User: The target is an HPt domain-containing protein from a Bacteroidales bacterium.

Target sequence: MIDRTTFTSMYENFDKEVIDEIIEIFIREYPTRIKELEKDIQAHDFDSLAKHAHSIKGVIANFYDEDARQIAFQLEKKGKSLDSSGLDEDLLLLKKACEHLMAELNEIRKNYR

Starting antibody Fv, numbered sequentially along each chain: VH: QVQLVQSGAEVKKPGSSVKVSCKASGGDLNNFSTSWVRQAPGQGLEWMGWILIYIDKTNYAQKFQGRVIITADESSNTAYMELNSLKSEDTAVYYCAKLEPVEVKDGDKTKKEGTFIWGQGTMVTVSS VL: DIVLTQTPLSLPVSLGDQASISCRSSQSLVNSDGNTYLHWYLQKPGQSPKLLIYKVSIRLSGVPDRFSGSGSGTDFTLKISRVEAEDLGVYFCSQTNKNGPLTFGAGTKLELK

The predicted pose of the binder on its target:
């Protein structure tokens, strides 16, 4: 869930078009990012898992959804520690959290079009 | 806590270029904007531009358009400001400043407000 | 473009004096959200600017009670009730603008008589 107060305070300094672009890029890139994480987990490619999880964690942080960010952080930590336990479950939680995040972002972006 | 550490002082000749670095620790430069601000000796602060690393978007102050290039390397968590065609008037301390949420207290409640965290500054001297 | 005009540019004081610094904006700084994004910084020699007052009147953690900010619209004041040696330096008002310019006043040097 987005911290709407913090989101508004941080983005008050930008034109509506810039904010809309930030949201649009996340939504557009999301399917590719998830597919990369799935591939990394299936291949047991922990280096790629850590890098890709770090990247999506950083992107999510722009929206102040701490729950989604923490799930991405767990994937990053497991990639760095070579921990294969629970990766499929963590990815499922991340997908669910990001789908909710994208629904919130689509609502919010109406204020910036 | 986010901290910004800038590259060391530089002495440059007129007509050359300088590239100042700004490395973040305790935070991620890919989040929100990073600005560059300069201060000539005995003068006020002057905004040069910002970068939003996530969308690879820059915005430059009109005074510096065409001479300044702001970039970043996400993998090293480092932003850069390059100023070209240096003149003696470009002698200044150059600061990076990152927009960060900071907790403030309003009575018994806490809330987050966007404020700037500043690097230590980089002195650039342009002389013959 | 917003211009911030500070007065005085130099303010000689004795320790224990009250000090008052003015910042005037060329345009109203009241944002559509009802907030006024006018800030006060102190810069000591050889140091980067340090934020003291956020949004006209909110003191940051660690800023002594002797600092107070006030004002509305286009006219703003920073007051120091009893100047101490650690308060000497240059004070800047600043405003946050959409899509980027941090706008600064020219500064007020608070110095000993």
């Amino acid at each position: 869930m987005i911290d709407r107060t913090t989101f508004t305070s941080m983005y008050e300094n930008f034109d509506k078009e810039v904010i809309d672009e930030i949201i649009e890029i996340f939504i557009r890139e999301y399917p590719t990012r998830i597919k990369e994480l799935e591939k990394d987990i299936q291949a047991h490619d922990f280096d790629s898992l850590a890098k890709h999880a770090h990247s999506i964690k950083g992107v999510i942080a722009n929206f102040y959804d701490e729950d989604a960010r923490q799930i991405a952080f767990q994937l990053e930590k497991k990639g760095k520690s070579l921990d294969s336990s629970g990766l499929d479950e963590d990815l499922l939680l991340l997908k669910k959290a990001c789908e909710h995040l994208m629904a919130e972002l689509n609502e919010i972006r109406k204020n910036y079009r | 806590q986010v901290q910004l550490v800038q590259s060391g002082a530089e002495v440059k000749k007129p007509g050359s270029s300088v590239k100042v670095s700004c490395k973040a620790s305790g935070g991620d430069l890919n989040n929100f904007s990073t600005s560059w601000v300069r201060q000539a000796p005995g003068q006020g602060l002057e905004w040069m531009g910002w970068i939003l690393i996530y969308i690879d978007k820059t915005n430059y102050a009109q005074k510096f358009q065409g001479r300044v290039i702001i970039t970043a390397d996400e993998s090293s968590n480092t932003a850069y400001m390059e100023l070209n065609s240096l003149k003696s008037e470009d002698t200044a301390v150059y600061y990076c400043a990152k927009l960060e949420p900071v907790e403030v207290k309003d009575g018994d409640k806490t809330k987050k407000e966007g404020t700037f965290i500043w690097g230590q500054g980089t002195m650039v001297t342009v002389s013959s | 473009d917003i211009v911030l005009t500070q007065t005085p540019l130099s303010l000689p004081v004795s320790l224990g004096d009250q000090a008052s610094i003015s910042c005037r904006s060329s345009q109203s700084l009241v944002n559509s959200d009802g907030n006024t994004y006018l800030h006060w910084y102190l810069q000591k020699p050889g140091q980067s600017p340090k934020l003291l007052i956020y949004k006209v009147s909110i003191r940051l953690s660690g800023v002594p009670d002797r600092f107070s900010g006030s004002g509305s619209g286009t006219d703003f004041t920073l007051k120091i009730s009893r100047v101490e040696a650690e308060d000497l330096g240059v004070y800047f008002c600043s405003q946050t603008n959409k899509n980027g310019p941090l706008t600064f006043g020219a500064g007020t040097k608070l110095e000993l008589k």

Reply: All structures and binding outcomes here come from computational predictions, not measurements.

User: The first trial makes light-chain swaps Y37F and G100A. Tyr37 rests against target Glu12, while Gly100 has no steady contact. True or false: the variant is predicted to bind less tightly than the start.

Reply: False; predicted binding is roughly equal. Phe37 touches target Glu12 and Asn13, and Ala100 makes no lasting contact, so the tyrosine hydroxyl seems dispensable. The starting design remains the template, the best so far and the base for the next swaps.

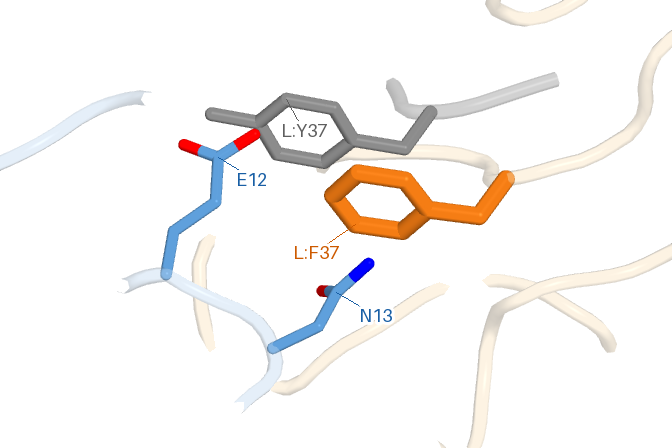
Light-chain Y37F beside target Glu12 and Asn13, with the old side chain gray, the new one orange and target residues blue. Throughout, dashed lines are the polar contacts of just the one model drawn; some don't hold up in repeat predictions, and the text doesn't count them.

User: Heavy-chain Ser33 touches target Phe14, and light-chain Tyr37 touches target Glu12. Do S33F and Y37R together weaken or strengthen binding?

Reply: Neither; predicted binding is steady, and the template stays. Phe33 still meets target Phe14, and Arg37 forms a salt bridge with target Glu12. However, heavy-chain Phe32 loses target Asn62 and heavy-chain Leu52 loses target Phe14, so gains and losses may cancel.

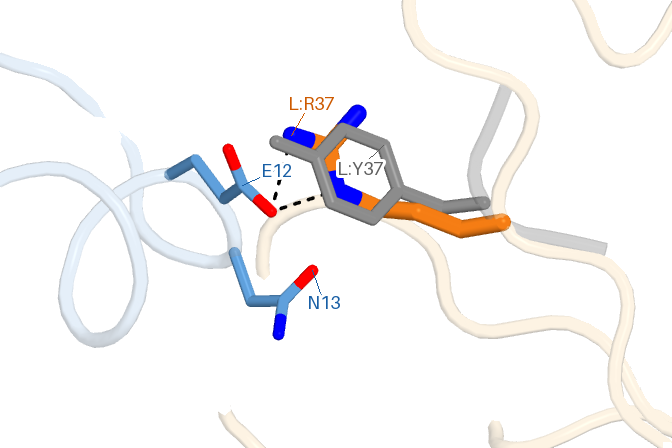
Light-chain Y37R with target Glu12 and Asn13.

User: Next are heavy-chain Y54N and P101M. Tyr54 lies against target Ile22, Ile25, Phe26 and Val59 and hydrogen-bonds to the Phe26 backbone. Pro101 touches target Met10 and Tyr64. Might this variant bind more poorly?

Reply: Yes, poorer binding is expected, so both are dropped. Met101 keeps proline's partners and adds target Thr6, but Asn54 trades all of tyrosine's contacts for a hydrogen bond to target Asn62. Uncovering that hydrophobic patch is a likely cost, though neither swap is tested alone.

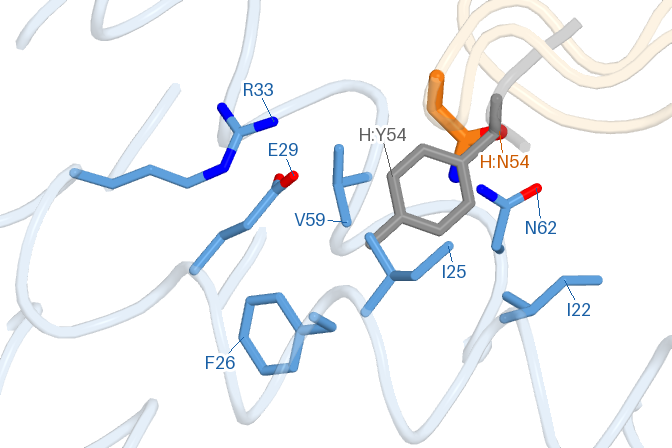
Heavy-chain Y54N with target Ile22, Ile25, Phe26, Val59 and Asn62.

User: Heavy-chain Phe32 contacts target Met10, Tyr11, Asn62 and Tyr64, and its backbone hydrogen-bonds to Asn62. Light-chain Gly100 has no steady partner. If F32N and G100A were made, would binding suffer?

Reply: No, predicted binding improves, and both enter the template. Asn32 keeps the Met10 contact and the backbone bond, and adds a hydrogen bond to target Tyr64. Neighboring heavy-chain Asn31 now lies against target Ala61 and Asn62. A small, neutral amide may let this loop settle better, though Ala100 could contribute despite having no steady contact.

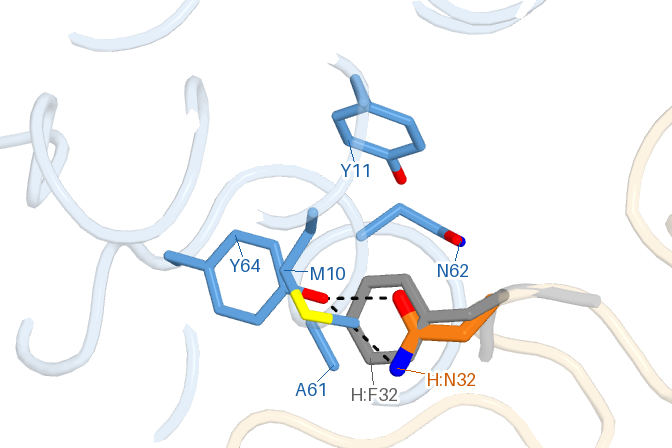
Heavy-chain F32N among target Met10, Tyr11, Ala61, Asn62 and Tyr64.

User: In this template, heavy-chain Pro101 touches target Thr6, Met10 and Tyr64, and light-chain Asn99 touches target Asn13. Is the binder improved by P101F with N99S?

Reply: It appears not; predicted binding worsens, and the template stands. Phe101 keeps the same partners, while Ser99 hydrogen-bonds to the target Asn13 backbone and touches target Phe14. Heavy-chain Glu113 loses its hydrogen bond to target Ser9. Proline's rigidity may help position that loop, but the contacts don't settle the cause.

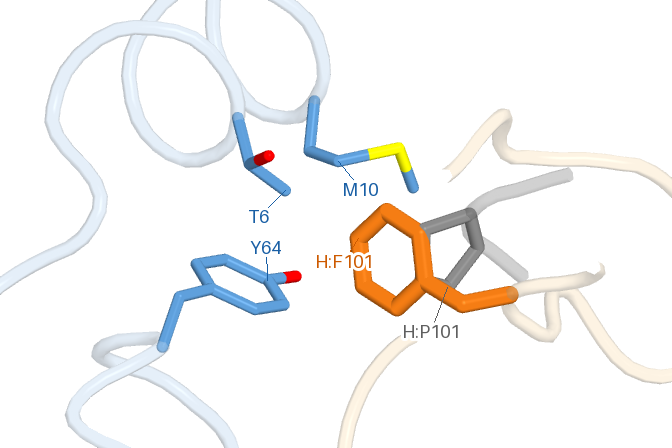
Heavy-chain P101F with target Thr6, Met10 and Tyr64.

User: Heavy-chain Lys112 bonds to target Ser9 through its backbone, and light-chain Asp33 sits near the like-charged target Glu12. Quick question: do K112A and D33N make it bind better?

Reply: No, predicted binding stays about the same, so neither is kept. Ala112 retains the backbone bond and touches target Thr6, while Asn33 hydrogen-bonds to target Glu12. Removing the repulsion may be worth little if water already screens those charges.

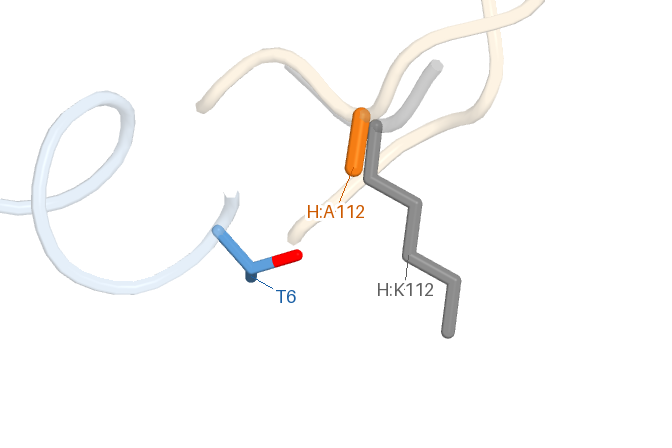
Heavy-chain K112A near target Thr6.

User: Now heavy-chain N32F and K112L. Asn32 touches target Met10 and hydrogen-bonds to target Asn62 and Tyr64; Lys112 has its backbone bond to target Ser9. True or false: this variant is predicted to bind less tightly than the template.

Reply: True, it is predicted to bind less tightly and is set aside. Phe32 regains its original contacts but cannot hydrogen-bond to Tyr64. Leu112 touches target Thr6, and both it and heavy-chain Gly114 lose their backbone bonds to Ser9. This fits a preference for asparagine at 32, although either swap could be responsible.

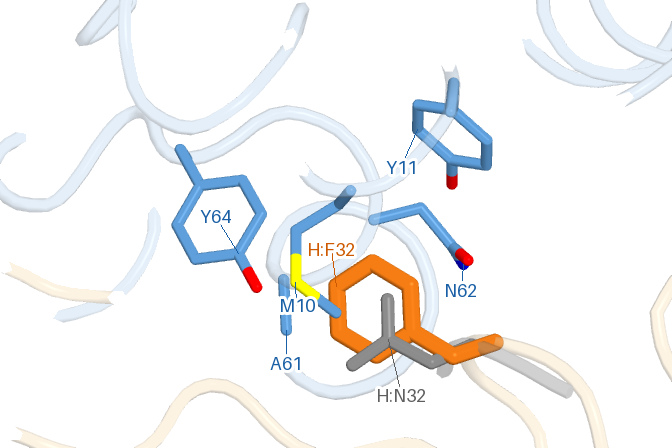
Heavy-chain N32F among target Met10, Tyr11, Ala61, Asn62 and Tyr64.

User: Heavy-chain Asn32 has those same contacts, and heavy-chain Ile55 lies against target Glu21, Ile22 and Ile25. Do N32D and I55M weaken or strengthen binding?

Reply: They greatly weaken predicted binding, so the template holds. Asp32 keeps target Met10 and the Tyr64 hydrogen bond but loses the backbone bond to Asn62. Met55 keeps isoleucine's partners. Putting a charge beside Met10 may be costly, and flexible methionine may fit less snugly; the two effects can't be separated.

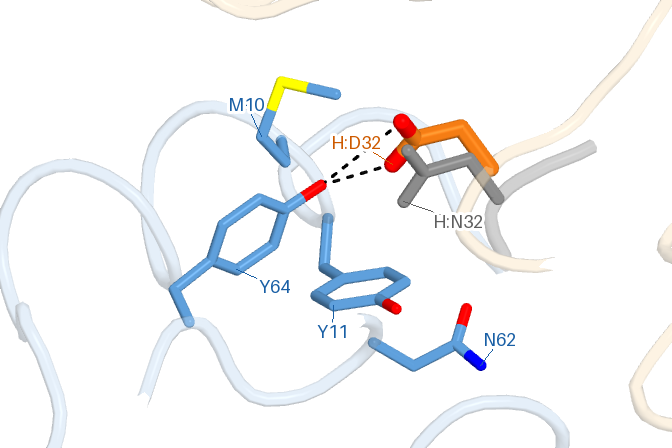
Heavy-chain N32D with target Met10, Tyr11, Asn62 and Tyr64.

User: Heavy-chain Leu52 rests on target Phe14. Might L52D alone be expected to bind more poorly?

Reply: Yes, much poorer binding is expected, and it is discarded. Asp52 has no steady contact, and heavy-chain Asn32, Ser33 and Ile55 lose their contacts with target Met10, Phe14 and Glu21, respectively. A carboxylate gives up water reluctantly and is a poor partner for a phenyl ring, which probably unsettles the surrounding interface.

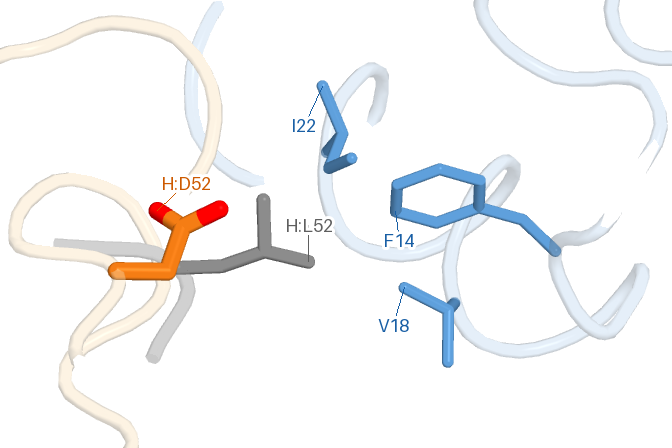
Heavy-chain L52D with target Phe14, Val18 and Ile22.

User: Heavy-chain Asn31 touches target Ala61 and Asn62. If N31V were made, would binding suffer?

Reply: No, predicted binding improves, and Val31 joins the template. It touches the same residues, while heavy-chain Trp50 gains target Val18 and heavy-chain Lys112 loses its bond to target Ser9. Valine probably suits the methyl group of Ala61 and is easier to bury than an amide.

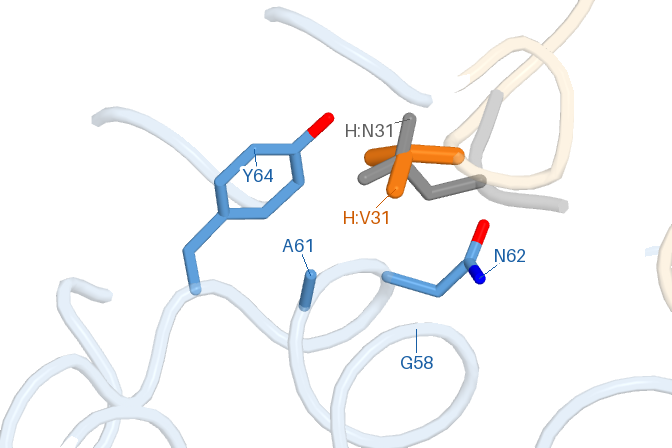
Heavy-chain N31V with target Gly58, Ala61, Asn62 and Tyr64.

User: Heavy-chain Asn30 bonds to target Asn62 through its backbone, and heavy-chain Glu103 has no steady contact. Is the binder improved by N30F with E103P?

Reply: It appears so; predicted binding strengthens, and both are carried forward. Phe30 keeps the backbone bond and lies over target Gly58 and Val59, where glycine's lack of a side chain plausibly leaves room for a ring. Pro103 has no steady contact but might stiffen its loop, so the credit can't be assigned to either alone.

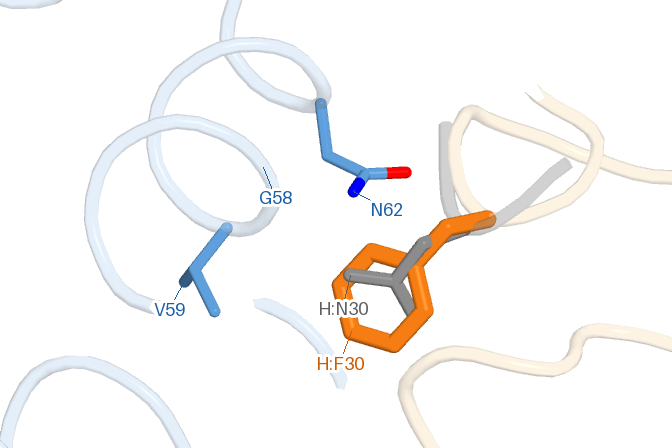
Heavy-chain N30F with target Gly58, Val59 and Asn62.

User: Heavy-chain Ile53 has no steady partner, and light-chain Tyr37 touches target Glu12. Quick question: do I53P and Y37F make it bind better?

Reply: No, predicted binding is about level, and the template is unchanged. Pro53 also lacks a partner, and Phe37 touches target Glu12 and Asn13. Heavy-chain Phe30 loses target Gly58 and Val59, and heavy-chain Trp50 loses target Val18. That these losses cost so little cautions against crediting the previous gain to the ring's contacts alone.

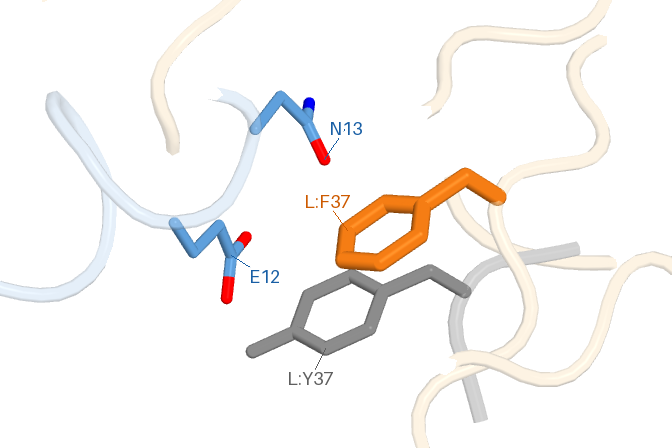
Light-chain Y37F with target Glu12 and Asn13.

User: Take light-chain Y37F by itself, with Tyr37 again against target Glu12. True or false: it is predicted to bind less tightly than the template.

Reply: False; computed binding is roughly equal, so Tyr37 stays. Phe37 touches target Glu12 and Asn13. With the swap isolated, the hydroxyl does appear to add little.

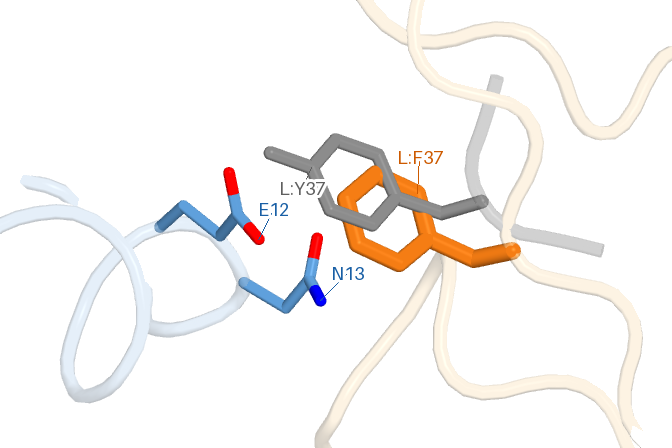
Light-chain Y37F near target Glu12 and Asn13.

User: Now pair light-chain Y37F, at that Glu12 contact, with light-chain I58L, where Ile58 has no steady partner. Does this weaken or strengthen binding?

Reply: Neither; predicted binding holds steady, and neither swap is adopted. Phe37 touches only target Glu12, and Leu58 makes no lasting contact. Both changes are conservative and probably too peripheral to matter.

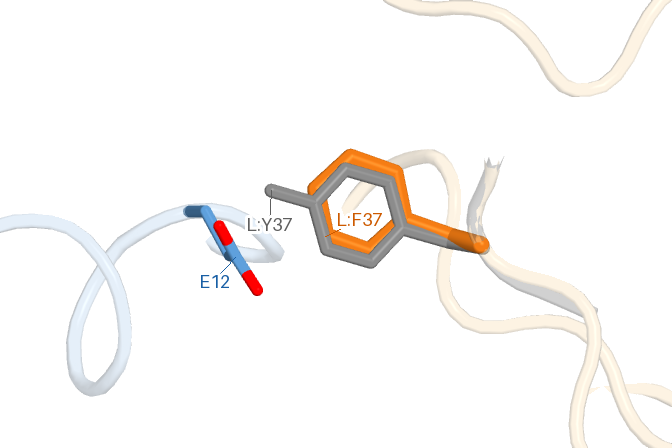
Light-chain Y37F beside target Glu12.

User: Heavy-chain Tyr54 now contacts target Ile22, Ile25, Val59 and Asn62 and hydrogen-bonds to the target Phe26 backbone. Light-chain Asn97 only grazes target Asn13. Might Y54R with N97G bind more poorly?

Reply: Yes, far poorer binding is expected, and the template stays. Arg54 retains only Val59, while Gly97 still just brushes Asn13. Heavy-chain Phe30 also loses target Val59, and heavy-chain Trp50 loses target Val18. As with asparagine, a polar replacement seems unable to cover this hydrophobic patch, although glycine's added flexibility could contribute.

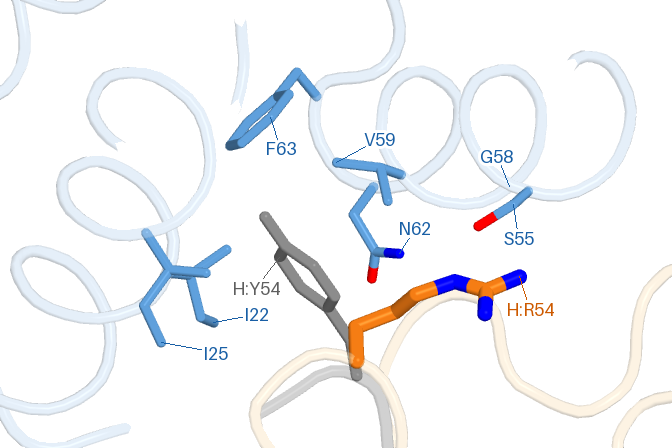
Heavy-chain Y54R with target Ile22, Ile25, Gly58, Val59, Asn62 and Phe63.

User: Neither heavy-chain Lys105 nor light-chain Asn35 has a steady target contact. If K105Q and N35K were made, would binding suffer?

Reply: No, it is predicted to hold steady, and the template is retained. Neither new residue engages the target, which probably explains the indifference.

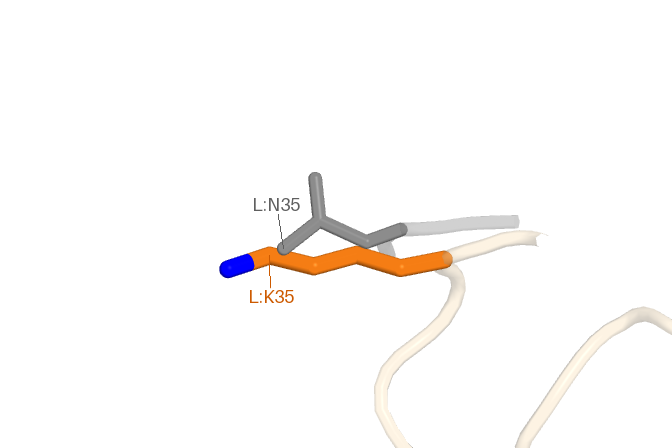
Light-chain N35K, with no target residue close enough to be drawn.

User: Which design comes out best overall?

Reply: The one carrying heavy-chain N30F, N31V, F32N and E103P with light-chain G100A. Its modelled interface is confident, and it is predicted to bind far better than the start.

Final sequence: VH: QVQLVQSGAEVKKPGSSVKVSCKASGGDLFVNSTSWVRQAPGQGLEWMGWILIYIDKTNYAQKFQGRVIITADESSNTAYMELNSLKSEDTAVYYCAKLEPVPVKDGDKTKKEGTFIWGQGTMVTVSS VL: DIVLTQTPLSLPVSLGDQASISCRSSQSLVNSDGNTYLHWYLQKPGQSPKLLIYKVSIRLSGVPDRFSGSGSGTDFTLKISRVEAEDLGVYFCSQTNKNAPLTFGAGTKLELK

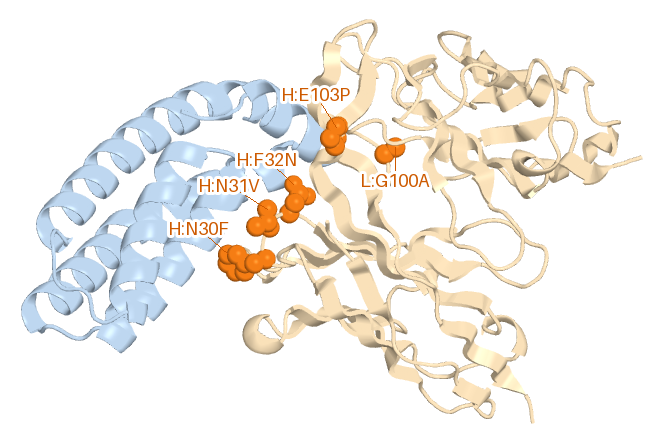
The whole final complex, with the target pale blue, the binder pale orange and the side chains that differ from the start as orange spheres.

User: What does this target want from a binder?

Reply: The predictions favor a largely hydrophobic grip from the heavy chain. Its Leu52 rests on target Phe14, its Ile55 on target Ile22 and Ile25, and its Tyr54 covers target Ile22, Ile25 and Val59 while bonding to the Phe26 backbone.

Along target Gly58 to Tyr64, they favor a compact nonpolar residue at heavy-chain 31, as Val31 shows on its own. Support for an aromatic at 30, a neutral amide at 32 and proline at 101 and 103 comes only from paired swaps. Heavy-chain backbone bonds to target Asn62 and Ser9 also look worth preserving.

The clearest thing to avoid is aspartate at heavy-chain 52. Asparagine or arginine at 54, aspartate at 32, methionine at 55 and bulky residues at 101 all appear in heavy-chain variants with weaker predicted binding. Light-chain changes around target Glu12 bring no predicted gain, even when they add a salt bridge or hydrogen bond.